Designing a nanobody against an alpha-D-phosphohexomutase C-terminal domain

A lone phenylalanine sits on a strand of this target, among leucines and a valine, in a site otherwise rich in glutamates, glutamines and lysines. It belongs to an alpha-D-phosphohexomutase C-terminal domain-containing protein from a Candidatus Aminicenantes bacterium.

Target sequence: MVAVAFVLDLLSCRQERLSDVVQRFPPLVFKKIKVPILPEKMYRLMSRLEKELAAKNPDVTDGLTITQPKLWFNIRPSSTEFILRIFIEGEEEQAVEQVSRELEELISQ

Starting nanobody: QVQLVESGGALVQPGGSLRLSCAASGFTLSYYTLRWYRQAPGKEREWVAGMKYLTGATSYEDSVKGRFTISRDDARNTVYLQMNSLKPEDTAVYYCNVEGLGDYWGQGTQVTVSS

Predicted starting complex, target first:
């Protein structure tokens, strides 16, 4: 009885602290974007993006992937669909939206 | 909570140099376009310098080009404004700002250029 009540007290206290801990790890936000691109422009666009983003040390094994502590994104051509596929995931919703806007602006240049 | 704290303002003679700092907390500064503004007494706040997140491209208001340099230190979550060849016209309260986070402003840091 006493041990069980003590364990239930600990779980109750831990449950309150668990909800506090969960608030420190906000849900991840992600966004998927498709940008139509003419096939004849695809190579030049990907080459330009690699140059423009060089300071972010992109991983080029699957398009362009940039990974940072709390946000990552990938840009990948689809030759069968004539689009760029963009995936953005991060901890801060406003940062994901800002990166999305900057990517679309950069692509449309 | 989101905070921006500017520092480094001082009284300097014309031709002098200052480096302003803007420390951010409650968000990751490096994922946003960064801006510096200034406000002279009786005037509206005006844009001074900016730096894009993705490309790192910098831009400057015409009157400060070649004299001011924006930079950042992501490890310290801080943006800087290096101000060289200061003129009396640069006298103002300087503010940093982050595009896309709404209307968050610090108290600013006073720069006074006077002989």
């Amino acid at each position: 009885m006493v041990a069980v009540a003590f364990v239930l007290d600990l779980l109750s206290c831990r449950q309150e602290r668990l909800s506090d801990v969960v608030q420190r790890f906000p849900p991840l936000v992600f966004k998927k974007i498709k940008v139509p691109i003419l096939p004849e422009k695809m190579y030049r666009l990907m080459s330009r993006l690699e140059k423009e983003l060089a300071a972010k040390n992109p991983d080029v094994t699957d398009g362009l992937t940039i990974t940072q502590p709390k946000l990552w994104f990938n840009i990948r051509p689809s030759s069968t669909e004539f689009i760029l596929r963009i995936f953005i995931e991060g901890e801060e919703e406003q940062a994901v939206e800002q990166v999305s806007r900057e990517l679309e602006e950069l692509i449309s240049q | 909570q989101v905070q921006l704290v500017e520092s480094g303002g001082a009284l300097v003679q014309p031709g002098g140099s200052l480096r302003l700092s803007c420390a951010a907390s409650g968000f990751t500064l490096s994922y946003y376009t960064l801006r510096w503004y200034r406000q002279a007494p009786g005037k509206e706040r005006e844009w001074v310098a900016g730096m894009k997140y993705l490309t790192g491209a910098t831009s400057y208001e015409d009157s400060v080009k070649g004299r001011f340099t924006i930079s950042r230190d992501d490890a310290r979550n801080t943006v800087y404004l290096q101000m060289n060849s200061l003129k009396p016209e640069d006298t103002a309260v300087y503010y940093c700002n982050v595009e896309g986070l709404g209307d968050y402003w610090g108290q600013g840091t006073q720069v006074t250029v006077s002989s």

All structures and binding outcomes here are computed, and none has been checked by experiment. Numbering runs sequentially along each chain, with no antibody scheme. Each mutant is compared with its parent, the best design so far, and mutations carry forward only where I say so.

L54E changes CDR2's Leu54, which nestles against target Leu53, Phe73, Glu102 and Leu103. What happens to predicted binding is that it drops sharply. No reliable pose emerges, probably because a charge is costly to bury in this greasy pocket, especially beside Glu102.

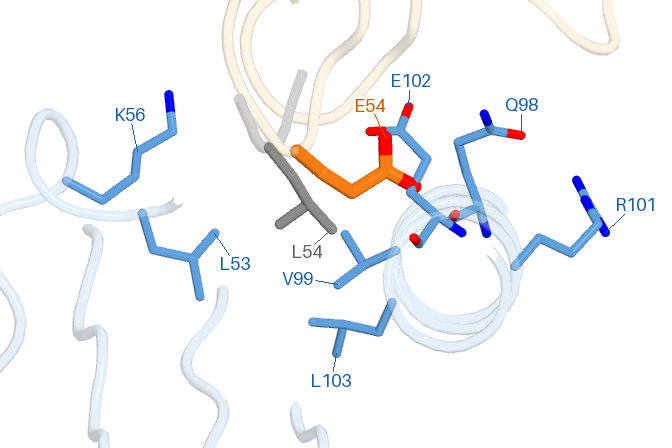
L54E overlaid on the parent's pose, with the old side chain gray, the new one orange, and target residues including Leu53, Glu102 and Leu103 blue. Throughout, dashed lines are the polar contacts of just the one model drawn; the description keeps to bonds found in a majority of the models.

E99S shortens CDR3's Glu99, which only grazes target Gln98. It is worth a look, because it hardly moves predicted binding. Ser99 hydrogen bonds to Gln98, but binder Tyr31 and Tyr53 give up contacts with target Lys70 and Gln68, which may cancel the gain.

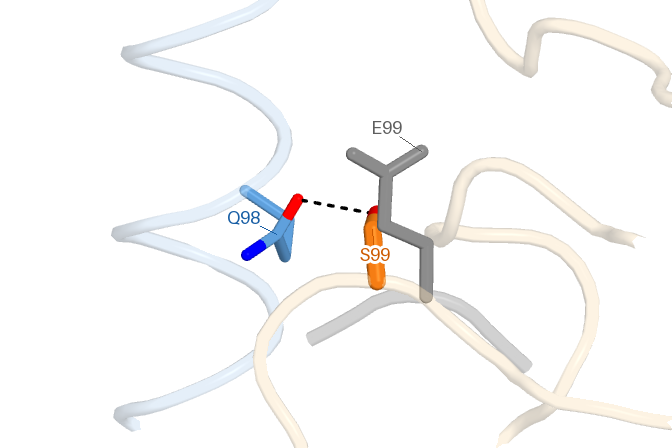
E99S with target Gln98.

T28S trims CDR1's Thr28, whose backbone and side chain hydrogen bond to target Glu92. Next to the parent, this mutant is predicted to bind about equally well. Ser28 merely brushes Glu92, so those bonds seem to be worth little.

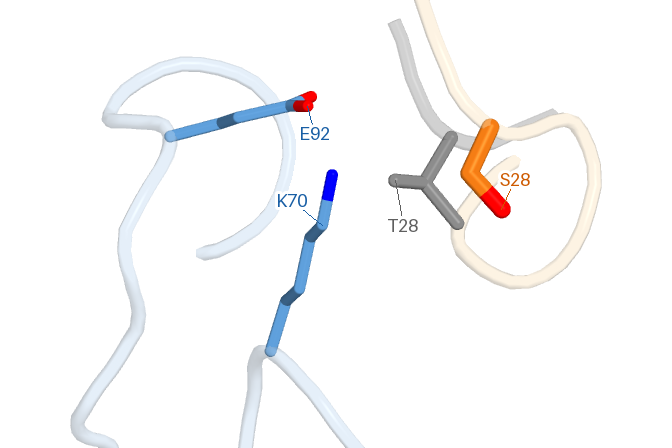
T28S with target Lys70 and Glu92.

K52H replaces CDR2's Lys52, the salt bridge partner of target Glu105. Modelled binding goes down steeply, and the nanobody has no dependable placement. Histidine is shorter and mostly neutral, so it probably cannot sustain the bridge.

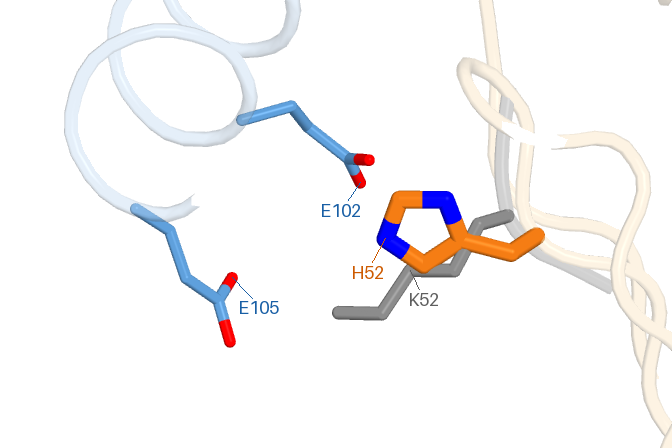
K52H with target Glu102 and Glu105.

L54K puts a positive charge where binder Leu54 meets target Leu53, Phe73 and Leu103. The mutation badly impairs predicted binding, leaving no trustworthy pose. Since either charge fares poorly, the pocket's hydrophobic character likely matters more than the nearby glutamate.

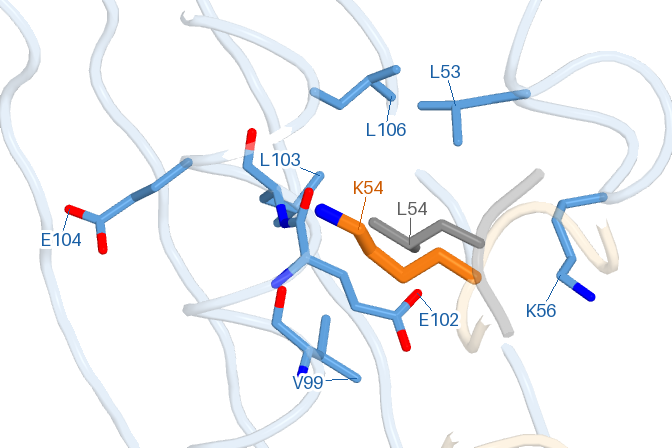
L54K overlaid on the parent's pose, near target Leu53, Glu102 and Leu103.

L54Q swaps the same pocket-filling leucine for a neutral amide. Next to the parent, the mutant is expected to bind far worse. Its pose is unresolved, suggesting that even uncharged polarity is unwelcome here.

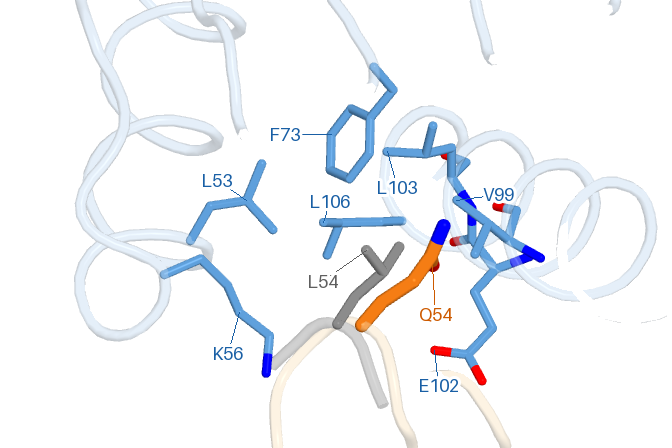
L54Q overlaid on the parent's pose, near target Leu53, Phe73 and Leu103.

Y31W and Y32W enlarge neighbouring CDR1 tyrosines. Tyr31 lies against target Gln68, Lys70, Leu71 and Ala95 and hydrogen bonds to the Lys70 backbone, while Tyr32 covers target Gln94, Ala95 and Gln98 and bonds to Glu92. What happens to computed binding is that it plunges. There is no convincing complex to inspect, but extra bulk or a missing hydroxyl at either position could be responsible.

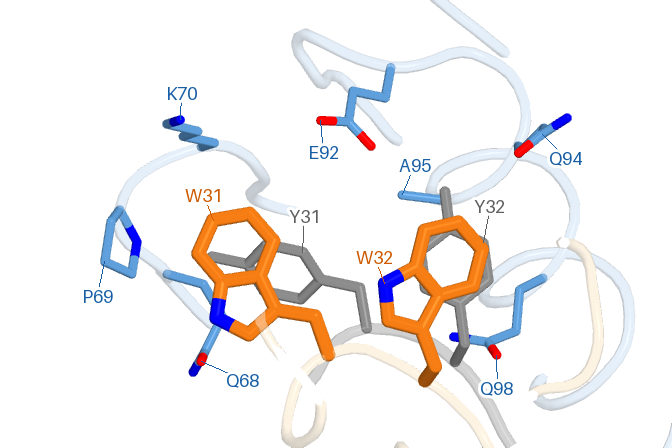
Y31W and Y32W with target Gln68, Lys70, Glu92, Gln94 and Ala95.

Y31K with L54S removes the binder's ring beside target Lys70 and its leucine against target Phe73. The pair severely weakens predicted binding, and no clear pose remains. Serine presumably leaves the pocket unfilled and the new lysine may repel Lys70, though their effects cannot be separated.

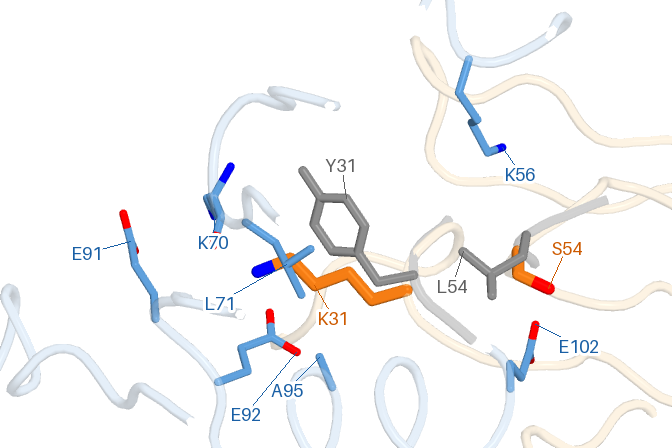
Y31K and L54S overlaid on the parent's pose, near target Lys56, Lys70, Leu71 and Glu102.

Y31N with L54F alters the same contacts, around target Lys70 and Phe73. Compared with the parent, this mutant is modelled to bind far worse and cannot be placed reliably. Phenylalanine may be too bulky for the pocket, but losing Tyr31 could also explain the result.

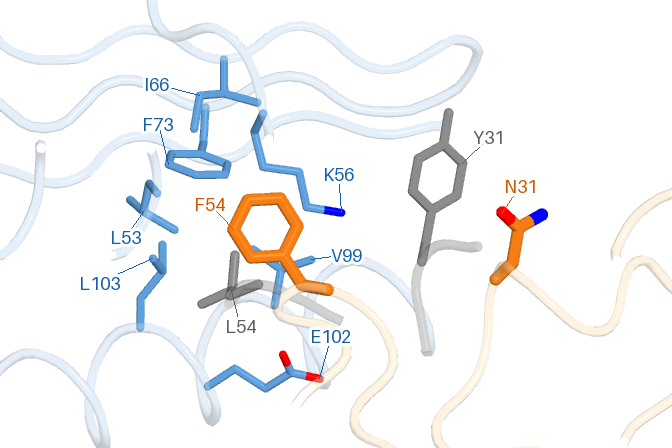
Y31N and L54F, with target Leu53, Phe73, Val99 and Leu103 drawn.

F27L and G100A change CDR1's Phe27, which skims target Glu92, and CDR3's Gly100, which skims target Gln94, Gln98 and Arg101. Predicted binding goes up greatly, and this mutant becomes the parent. Leu27 stays peripheral, while Ala100 rests on Gln94. Binder Tyr53, Leu54 and Glu99 gain contacts with target Phe73, Leu106 and Gln98 respectively, and binder Arg72 no longer sits near the like-charged target Lys56, although some CDR2 contacts are lost. Alanine may fill a gap and stiffen the loop, but neither mutation is tested alone.

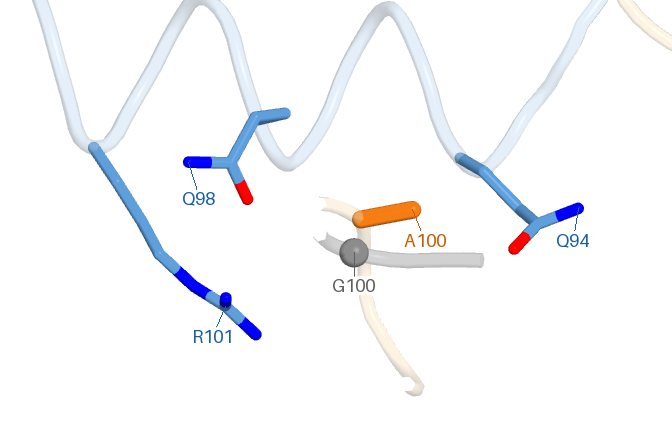
G100A with target Gln94, Gln98 and Arg101.

Y32R and L101D put charges in place of binder Tyr32, on target Glu92, Gln94 and Ala95, and CDR3's Leu101, on target Gln94 and Glu97. They are worth a look, because they strongly impair predicted binding. With no credible pose, I can only infer lost packing along the helix and perhaps repulsion between the aspartate and Glu97.

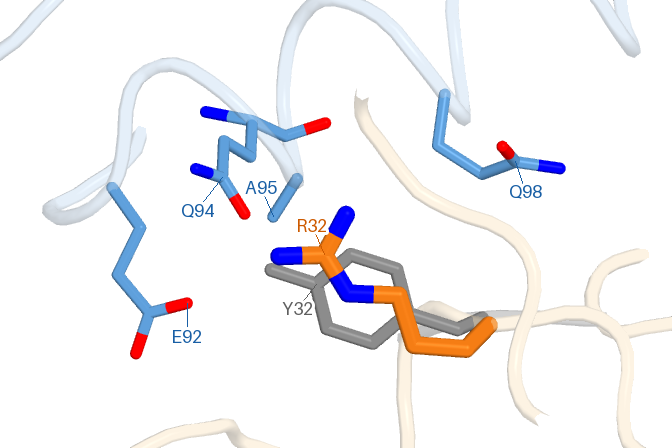
Y32R with target Glu92, Gln94, Ala95 and Gln98.

S30N and Y53W change CDR1's Ser30, lightly touching target Gln68, and CDR2's Tyr53, which sits among target Lys56, Gln68, Phe73 and Val99. Next to the parent, the mutant is predicted to bind far worse. Asn30 makes no lasting contact, and Trp53 keeps much of the packing but loses Phe73 and the tyrosine's hydrogen bond to Gln68. That makes the tryptophan a plausible cause, without clearing Asn30.

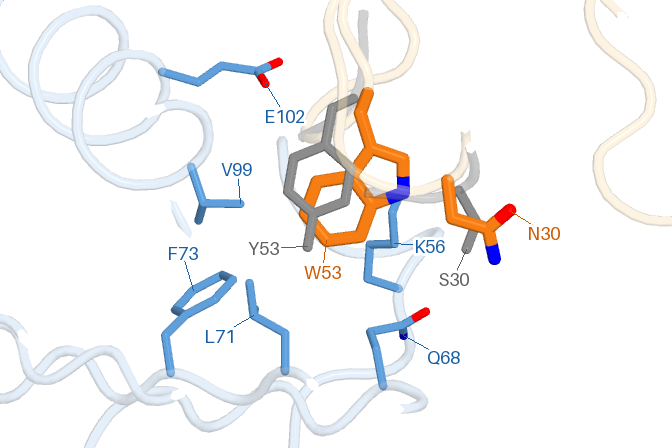
S30N and Y53W with target Lys56, Gln68, Phe73 and Val99.

Y104S removes the ring of CDR3's Tyr104, which leans on and hydrogen bonds to target Gln94. What happens to predicted binding is that it goes up, so the mutation is kept. Ser104 has no stable contact, but the backbones of binder Tyr31 and Thr33 now bond to target Gln98, while binder Glu99 lets go of it and some packing is lost. Less bulk in CDR3 may let CDR1 settle against the helix.

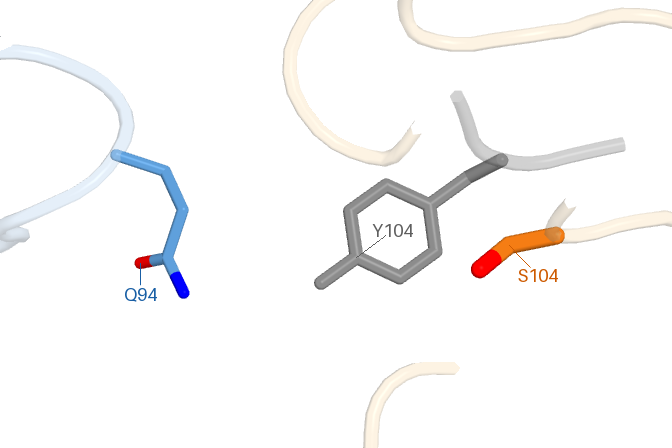
Y104S with target Gln94.

L27R replaces binder Leu27, which only just reaches target Glu92. It leaves modelled binding about where it is. Arg27 forms a salt bridge with Glu92, but binder Thr28 loses its bonds there and binder Tyr32 comes off target Gln98. A bridge at the rim probably gains little over contact with water.

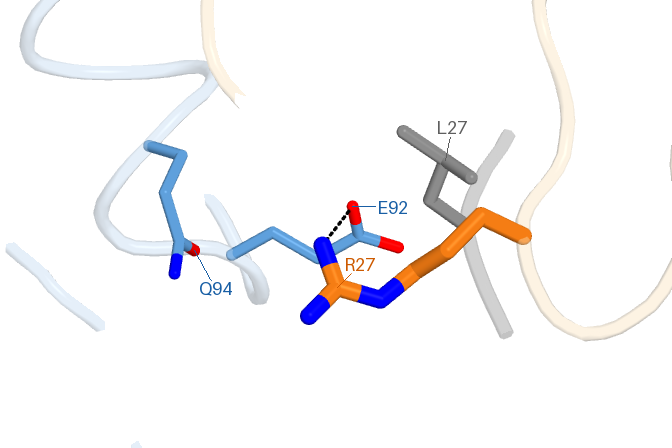
L27R with target Glu92 and Gln94.

L27F and E99D restore the binder's original phenylalanine at the fringe of target Glu92 and shorten binder Glu99, which lies near the like-charged target Glu102. Against the parent, this mutant is expected to bind far worse. Phe27 only grazes Glu92, and Asp99 only grazes target Arg101. The contacts don't explain so large a loss, and either mutation could cause it.

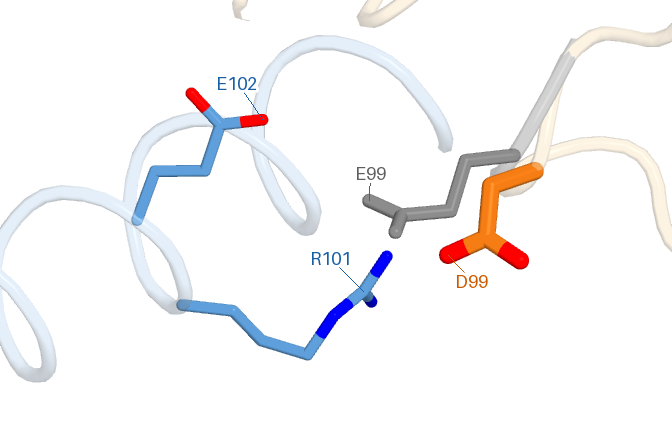
E99D with target Arg101 and Glu102.

Y32W, now alone, replaces the binder tyrosine that hydrogen bonds to target Glu92 and lies across Glu92, Gln94, Ala95 and Gln98. Predicted binding goes down. Trp32 retains only Gln94 and Ala95, and despite new packing elsewhere, binder Thr28 and Tyr31 lose hydrogen bonds to target Glu92 and Lys70. The larger ring lacks the hydroxyl and seems to displace CDR1.

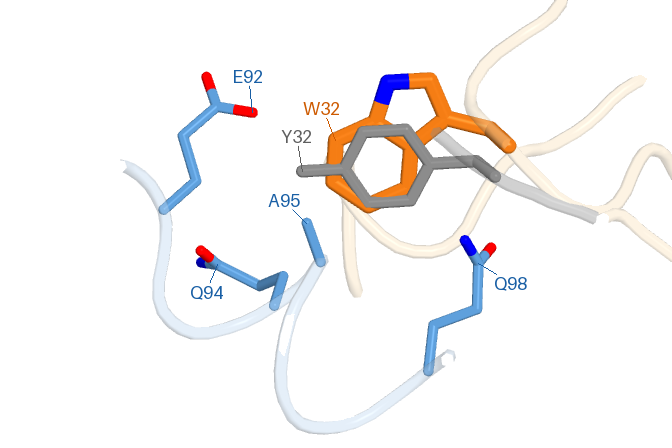
Y32W with target Glu92, Gln94, Ala95 and Gln98.

T28D puts an acid in place of binder Thr28, still hydrogen bonded to target Glu92 in the parent. It is worth a look, because it improves predicted binding, and it is kept. Asp28 has no persistent target contact, and binder Tyr32 and Tyr53 lose packing on target Gln98 and Phe73. These contacts don't account for the gain, though as with T28S, the threonine's bonds look dispensable.

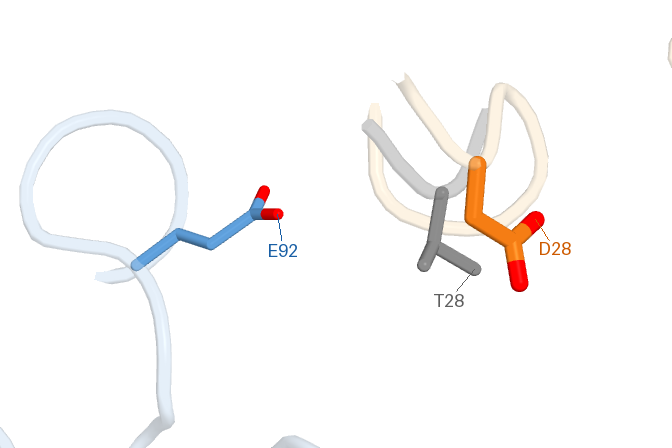
T28D with target Glu92.

The best design overall carries F27L, T28D, G100A and Y104S. It has a confidently modelled interface and is predicted to bind far better than the starting nanobody.

Final sequence: QVQLVESGGALVQPGGSLRLSCAASGLDLSYYTLRWYRQAPGKEREWVAGMKYLTGATSYEDSVKGRFTISRDDARNTVYLQMNSLKPEDTAVYYCNVEALGDSWGQGTQVTVSS

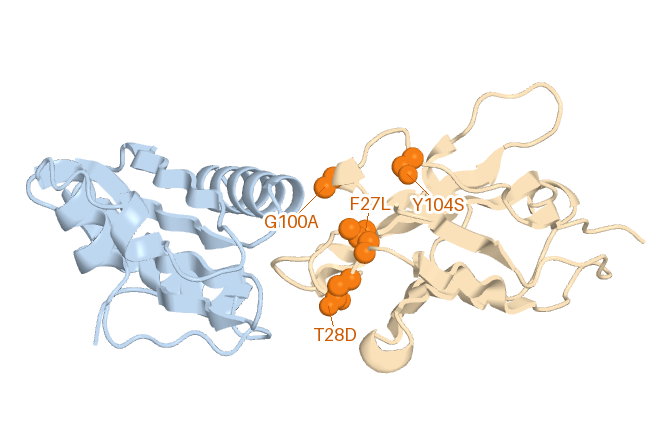
The final complex, with the target pale blue, the binder pale orange, and side chains that differ from the start as orange spheres.

For this target, the predictions favor a CDR2 with leucine at 54 in the pocket of target Leu53, Phe73 and Leu103, lysine at 52 reaching target Glu105, and tyrosine at 53 against target Lys56, Gln68 and Val99. In CDR1 they favor tyrosine at 31 by target Lys70, tyrosine at 32 by target Glu92 and Ala95, and a backbone able to reach target Gln98. The evidence for 31 and 53 comes only from paired mutations, as does that for leucine at 27 and for alanine at 100 and leucine at 101 against target Gln94. At the edges, they prefer serine at 104 and aspartate at 28, even at the price of direct contacts. They argue against polar or charged residues at 54, histidine at 52, and tryptophan in place of the central tyrosines, most clearly at 32.